# Mutating a nanobody against an HPt domain-containing protein

The target was an HPt domain-containing protein from Bacteroidota.

Target sequence: MEQPNLNYIKELSGGDAGFEKKLIGVVQTELPQEIAEYEGNMNDSAFAKAAENVHKIKHKLGIVGLEKGYELAIAYEDELKEGKSTLKEEFDSILTAVIHFIKDL

Starting nanobody, numbered sequentially: QVKLEESGGGLVQAGRSLRLSCAASEHFFAISDMGWFRQAPGKERESVAVINLDDGSTSYADSVKGRFTISRDNAKKTLYLQMNSLKPEDTAVYYCAAELWFLGGLVSWGQGTQVTVSS

Here is the predicted structure of the unmutated complex.
Amino acid sequence: MEQPNLNYIKELSGGDAGFEKKLIGVVQTELPQEIAEYEGNMNDSAFAKAAENVHKIKHKLGIVGLEKGYELAIAYEDELKEGKSTLKEEFDSILTAVIHFIKDL
Amino acid sequence: QVKLEESGGGLVQAGRSLRLSCAASEHFFAISDMGWFRQAPGKERESVAVINLDDGSTSYADSVKGRFTISRDNAKKTLYLQMNSLKPEDTAVYYCAAELWFLGGLVSWGQGTQVTVSS
Repeated sequence: MEQPNLNYIKELSGGDAGFEKKLIGVVQTELPQEIAEYEGNMNDSAFAKAAENVHKIKHKLGIVGLEKGYELAIAYEDELKEGKSTLKEEFDSILTAVIHFIKDL
Repeated sequence: QVKLEESGGGLVQAGRSLRLSCAASEHFFAISDMGWFRQAPGKERESVAVINLDDGSTSYADSVKGRFTISRDNAKKTLYLQMNSLKPEDTAVYYCAAELWFLGGLVSWGQGTQVTVSS
């Protein structure tokens, strides 16, 4: 089963610790707020706005090594634009795992 | 750094087509924009086509509008440039470039591929 990790960040950084710290920091700062906005929009059934949130969130899933999670987010974004939310539980469980992962970095 | 490798260049007769490819070493997750640039002998490097990876919007140099098309395949980590109705003036080394969204526009460049259009 796919787990969050720093492999992509480390490959992109190429051994530059300052670059690595900056990218980790951006994820730690932005992702919780993007998730909070997503949750608010889902609570309001504002699926088009939630799709915009998922669009931003999916890139950070990829950055923290979740390639399958990224592909799920693409499908989820598309269905939200159509007013469907069949992938919500799976997507939300990925978010829970990622939040726990980035908390202690 | 993202490593970029161009291919698909060559010698081609005016009016014909070529498709350039740019293979990236990493998935595009952290990349905001990608583009094709070209440099003819004795001239400065110029933008040819740019695609925003977030919303898919594209822009083209006036000299190539209607003839060139930029596209990407995220699964293959590849950027493309379809070049139709080629002219001798399109002769140049073509470079692929990628811009990262979080470091003030840090750009990675490929090594370039030569395109030569003969009349």

All structures and outcomes here were computed, not measured in an assay.

## Trial 1: A30I+W101R+L103P

The binder's Ala30, in CDR1, sat against target Tyr8 and Ile63. In CDR3, Trp101 touched target Ile63, and Leu103 touched Phe19 and Lys22. The variant was predicted to have much lower affinity. No reliable complex emerged, and the loss could not be assigned to any one mutation.

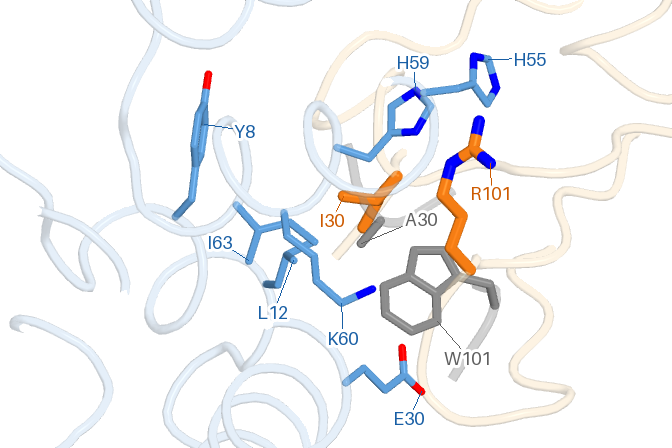
A30I and W101R near target Tyr8, His59 and Ile63, with old side chains gray, new ones orange and target residues blue. Only one of the repeated predictions is pictured each time, with dashes for its possible hydrogen bonds; only those that persist from model to model count as bonds in the text.

## Trial 2: E26D+F29W+F102W

In CDR1, Glu26 lay near the like charge of target Glu11, and Phe29 rested on target Tyr8, Gly62, Glu67 and Tyr70. CDR3's Phe102 met target Phe19, Leu23 and Val26. Introducing these mutations sharply lowered predicted binding. The placement became uncertain, perhaps because one of the tryptophans was too bulky.

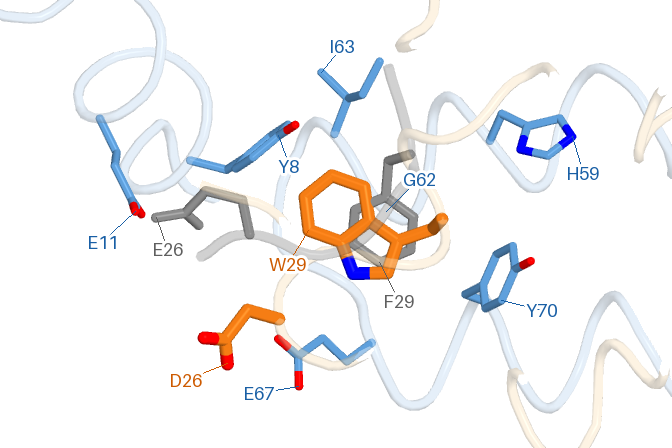
F29W and E26D with target Tyr8, Glu11 and Tyr70.

## Trial 3: A30L

Ala30 nestled against target Tyr8 and Ile63, with a backbone hydrogen bond to Tyr8. For this binder, A30L was predicted to hinder binding severely. With no dependable complex after a single mutation, I inferred that this spot had room for little more than a methyl group.

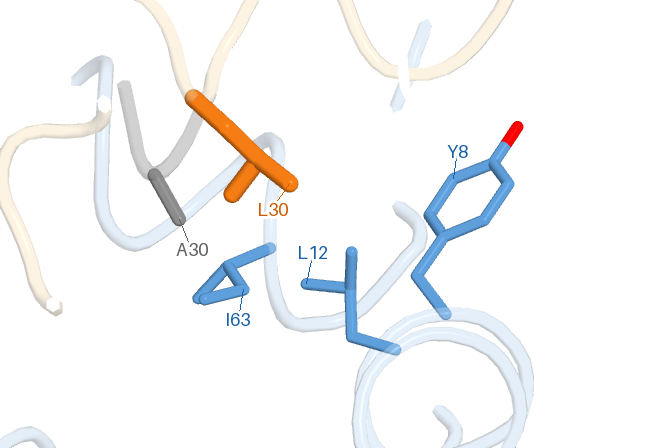
A30L with target Tyr8, Leu12 and Ile63.

## Trial 4: F29I+L100M+L103N

Phe29 lay between target Tyr8 and Tyr70, while CDR3's Leu100 and Leu103 both leaned on target Phe19. Swapping in all three left a far weaker predicted binder. It had no convincing orientation on the target; losing the flat ring at 29 was one possible cause.

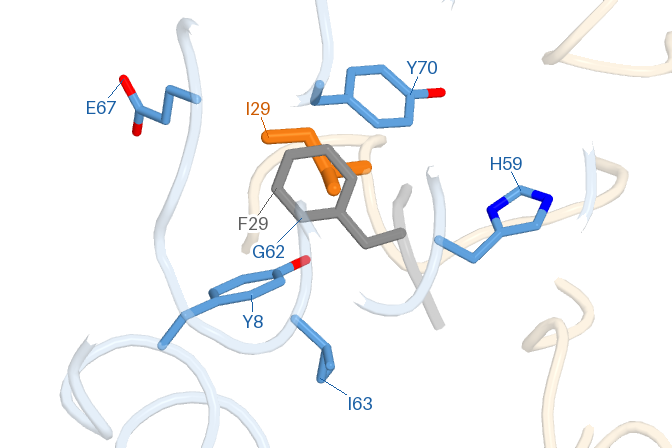
F29I with target Tyr8, Gly62 and Tyr70.

## Trial 5: L103P

Leu103 rested on target Phe19 and Lys22. The predicted result for L103P was a large loss relative to the parent. The complex could not be modelled reliably. Proline restricts the backbone and removes an amide hydrogen, so it may have distorted CDR3.

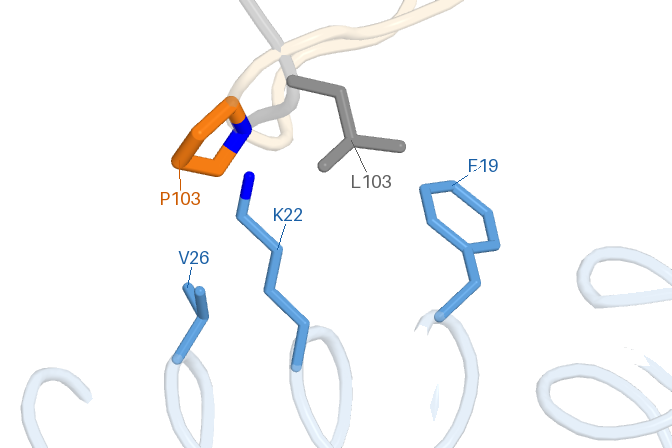
L103P with target Phe19 and Lys22.

## Trial 6: F29Y

Phe29 contacted target Tyr8, Gly62, Glu67 and Tyr70. F29Y was predicted to enhance affinity and became the parent. Tyr29 kept Tyr8, Gly62 and Tyr70, let go of Glu67 and showed a backbone hydrogen bond to target His59. The added hydroxyl had no evident partner, so the contacts did not fully explain the gain.

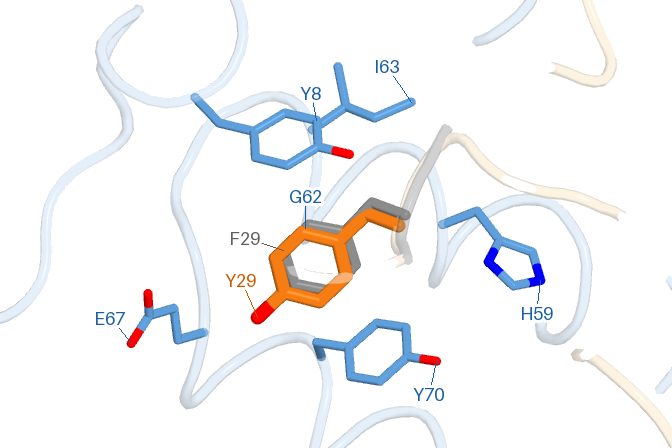
F29Y with target Tyr8, His59, Gly62 and Tyr70.

## Trial 7: H27F+D54N+L103I

CDR1's His27 made a backbone hydrogen bond to target Tyr8, CDR2's Asp54 hydrogen-bonded to target His55 and His59, and Leu103 touched target Phe19. Introducing the trio lowered predicted binding. Phe27 kept the backbone bond and Ile103 reached both Phe19 and Lys22, but Asn54 only grazed the histidines. That was the visible loss, though D54N was not tested alone.

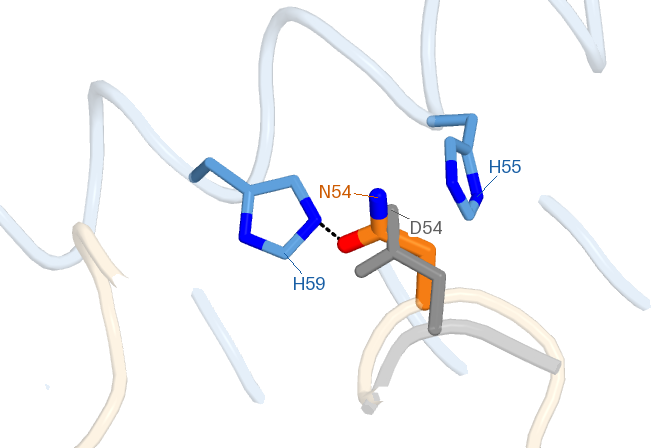
D54N with target His55 and His59.

## Trial 8: E26L

Glu26 lay against target Tyr8 and Glu11, placing two negative charges close together. E26L was predicted to help binding greatly and became the parent. Leu26 kept both neighbours and added target Leu12, which the binder's Leu100 now touched too. It probably relieved the repulsion while completing a small hydrophobic cluster.

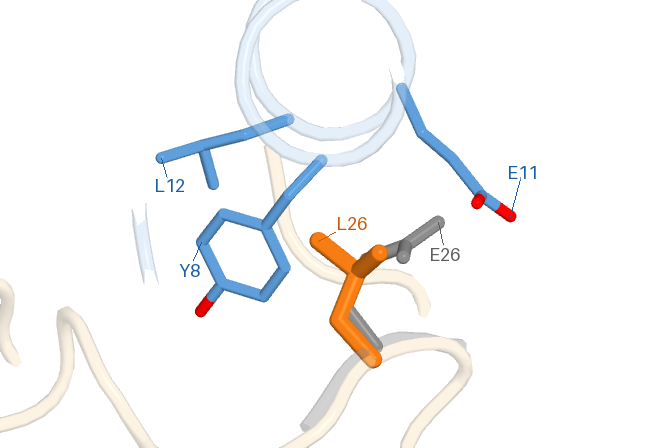
E26L with target Tyr8, Glu11 and Leu12.

## Trial 9: L103D

Leu103 sat on target Phe19 and Lys22. Swapping in aspartate left an about equally good predicted binder, and the parent stayed. Asp103 formed a salt bridge with Lys22, which seemingly made up for the lost hydrophobic contact.

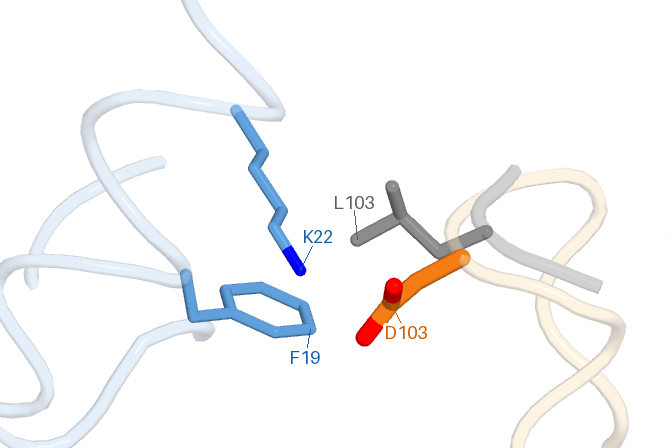
L103D with target Phe19 and Lys22.

## Trial 10: Y29F

Tyr29 rested on target Tyr8, Gly62 and Tyr70. For the reversion, the prediction was a loss relative to the parent. Phe29 regained target Glu67 and made backbone hydrogen bonds to Tyr8 and His59. Tyrosine was thus preferred again, and the His59 bond, open to either residue, was unlikely to be the reason.

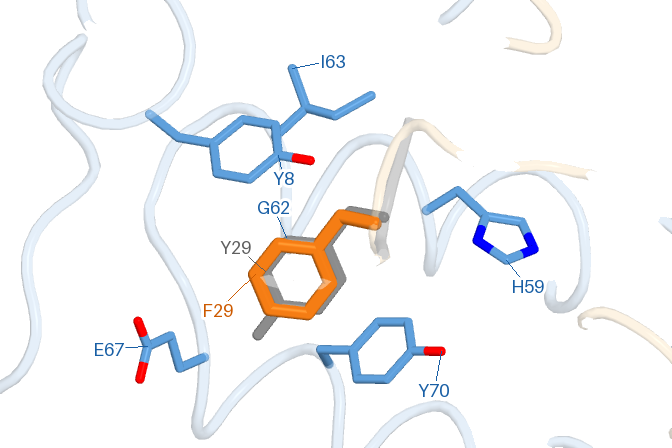
Y29F with target Tyr8, His59, Glu67 and Tyr70.

## Trial 11: D54Q

Asp54 lay against target His55 and hydrogen-bonded to it. D54Q was predicted to roughly preserve affinity and was not carried forward. Gln54 held His55 through a backbone hydrogen bond, suggesting that a negative charge was dispensable here.

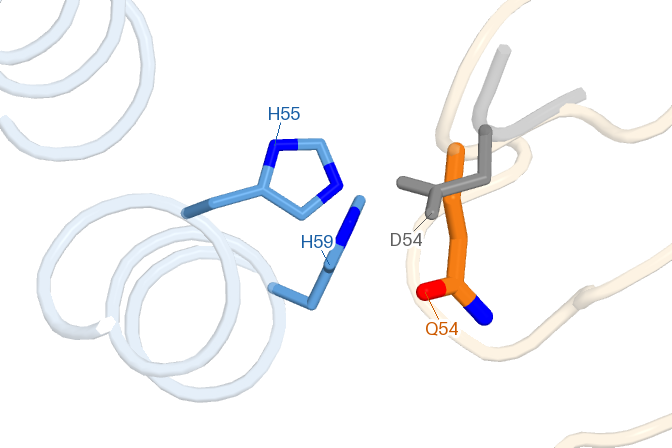
D54Q with target His55 and His59.

## Trial 12: A30Q+L100R+L103M

Ala30 touched target Tyr8 and Ile63, Leu100 touched Leu12, and Leu103 touched Phe19 and Lys22. Introducing these mutations cut predicted binding steeply. No trustworthy complex was found. Crowding at 30 would fit the A30L result, although a charge beside target Leu12 could also have hurt.

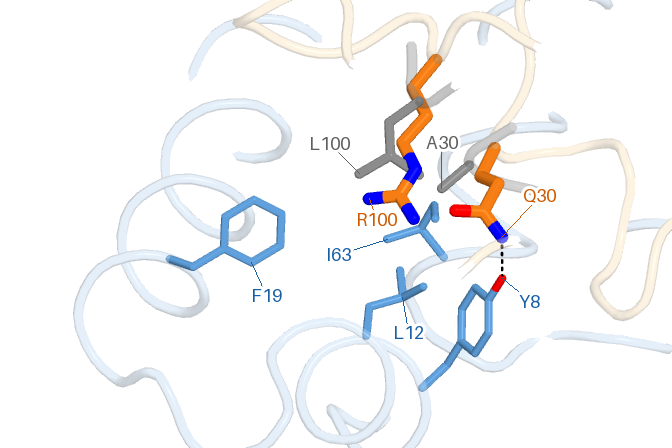
A30Q and L100R with target Tyr8, Leu12 and Ile63.

## Trial 13: L26Y

Leu26 fitted against target Tyr8, Glu11 and Leu12. L26Y was predicted to hinder binding badly. Tyr26 hydrogen-bonded to the Glu11 backbone and still touched Glu11 and Leu12, but lost Tyr8. The long, rigid ring apparently fitted this corner less well than leucine.

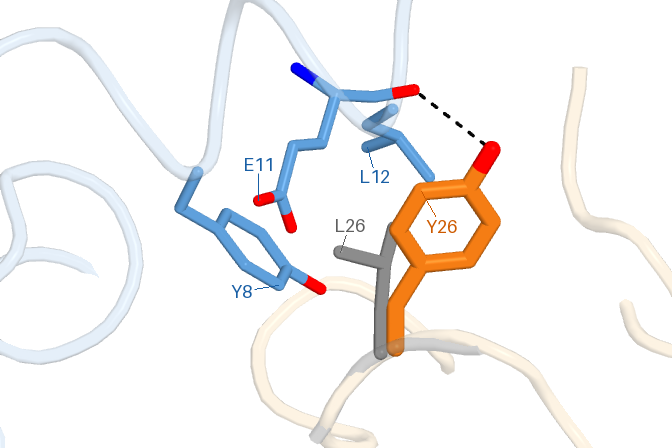
L26Y with target Tyr8, Glu11 and Leu12.

## Trial 14: Y29F+F102Y+L106G

Tyr29 lay on target Tyr8, Gly62 and Tyr70. In CDR3, Phe102 met target Leu23, Val26 and Ile63, and Leu106 met Phe19. Swapping in the three left a weaker predicted binder. Tyr102 kept its neighbours and hydrogen-bonded to target Lys60, and Leu103 reached target Leu23, but Gly106 made no lasting contact. Y29F had already been unfavorable alone, so the other two mutations could not be judged.

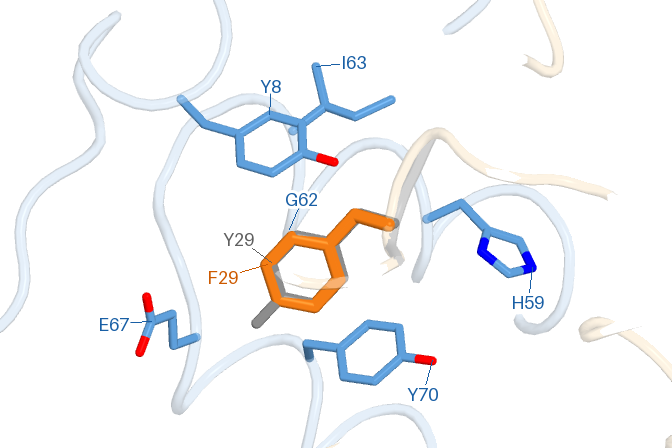
Y29F with target Tyr8, Gly62 and Tyr70.

## Trial 15: Y29L

Tyr29's ring contacted target Tyr8, Gly62 and Tyr70. The computed result for Y29L was a large loss against the parent. Leu29 touched the same residues, yet Ala30 lost target Ile63 and Leu100 lost target Leu12. The ring probably helped seat the surrounding interface in a way leucine could not.

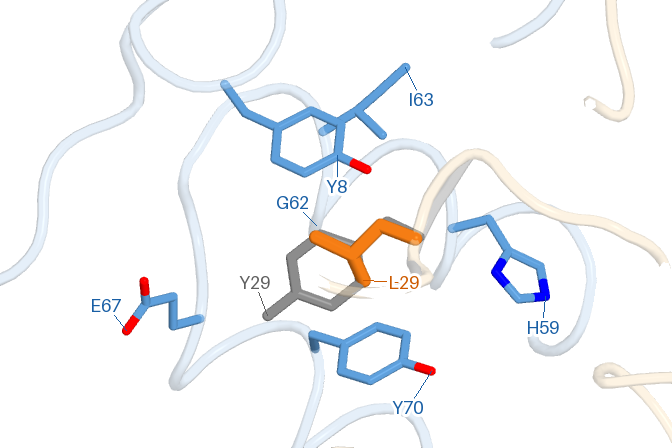
Y29L with target Tyr8, Gly62, Ile63 and Tyr70.

## Trial 16: L26E+A30M+L106M

Leu26 touched target Tyr8, Glu11 and Leu12, Ala30 touched Tyr8 and Ile63, and Leu106 touched Phe19. The variant's predicted affinity was far lower. It gave no credible complex. Restoring the charge beside target Glu11 and enlarging position 30 were both plausible causes.

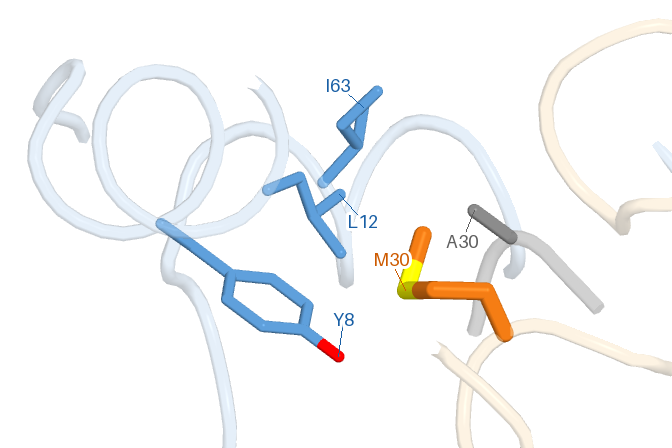
A30M with target Tyr8, Leu12 and Ile63.

## Trial 17: Y29L+W101A+L106K

Tyr29 rested on target Tyr8, Gly62 and Tyr70, Trp101 by now only brushed target His59, and Leu106 lay on Phe19. Introducing these mutations greatly lowered predicted binding. Ala101 settled against His59 and Leu103 reached target Leu23, but Lys106 found no steady partner and Ala30 again lost Ile63. Y29L alone could have accounted for the drop.

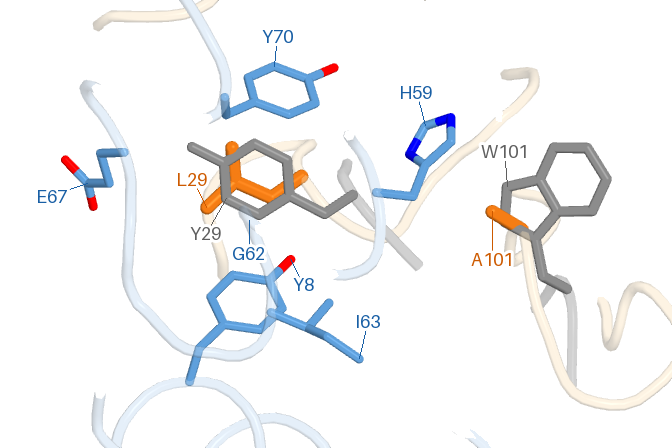
Y29L and W101A with target Tyr8, His59 and Ile63.

## Trial 18: W101R+F102M+L103T

Trp101 skimmed target His59, Phe102 sat on Leu23, Val26 and Ile63, and Leu103 lay on Phe19 and Lys22. Together, these mutations were predicted to help binding, and the variant became the parent.

Arg101 lay against His59 and hydrogen-bonded to it. Met102 kept the old neighbours and added target Val27, while Thr103 retained only Phe19. A polar partner for the histidine and a flexible chain in the hydrophobic patch were both plausible gains, but neither was isolated. Arg101's presence here also suggested that A30I or L103P had caused the loss in trial 1.

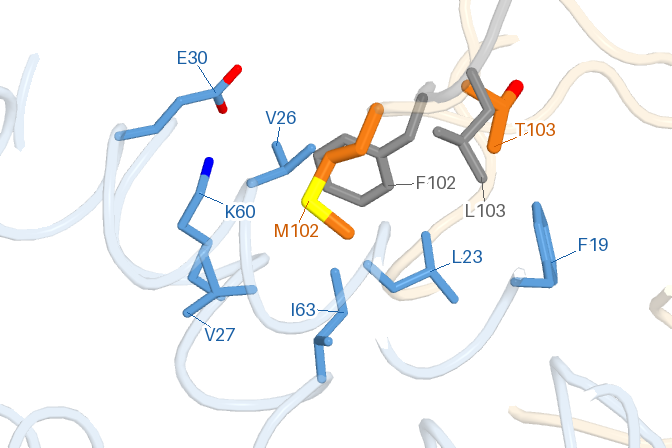
F102M and L103T with target Phe19, Leu23, Val26, Val27 and Ile63.

## The final design

The best design carried E26L+F29Y+W101R+F102M+L103T. It had a confidently modelled interface and was predicted to bind far better than the starting nanobody.

Final sequence: QVKLEESGGGLVQAGRSLRLSCAASLHFYAISDMGWFRQAPGKERESVAVINLDDGSTSYADSVKGRFTISRDNAKKTLYLQMNSLKPEDTAVYYCAAELRMTGGLVSWGQGTQVTVSS

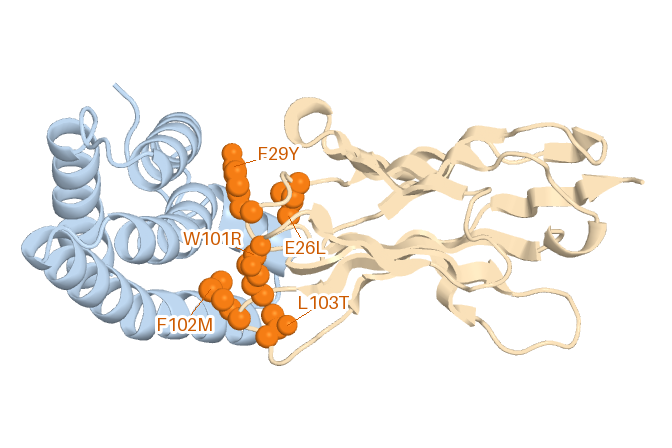
The final complex, with the target pale blue, the binder pale orange and side chains that differ from the start as orange spheres.

## What this target wants from a binder

The predictions favored a closely fitted CDR1 around target Tyr8. Binder position 26 did best with leucine against target Tyr8, Glu11 and Leu12. Position 29 wanted an aromatic ring on Tyr8, Gly62 and Tyr70, with tyrosine ahead of phenylalanine. Position 30 needed to stay small beside Tyr8 and Ile63, since every larger replacement, alone or in combination, left no reliable complex.

In CDR3, the favored design put hydrophobic side chains on the target's helices: Leu100 on Leu12, Met102 on Leu23, Val26, Val27 and Ile63, and Leu106 on Phe19. Hydrogen-bonding residues at binder positions 54 and 101 met target His55 and His59. The evidence for 100, 101, 102 and 106 came only from combined mutations. Position 54 accepted aspartate or glutamine, and 103 accepted leucine, aspartate or, in combination, threonine.

The predictions argued against glutamate or tyrosine at 26, leucine at 29, bulk at 30 and proline at 103.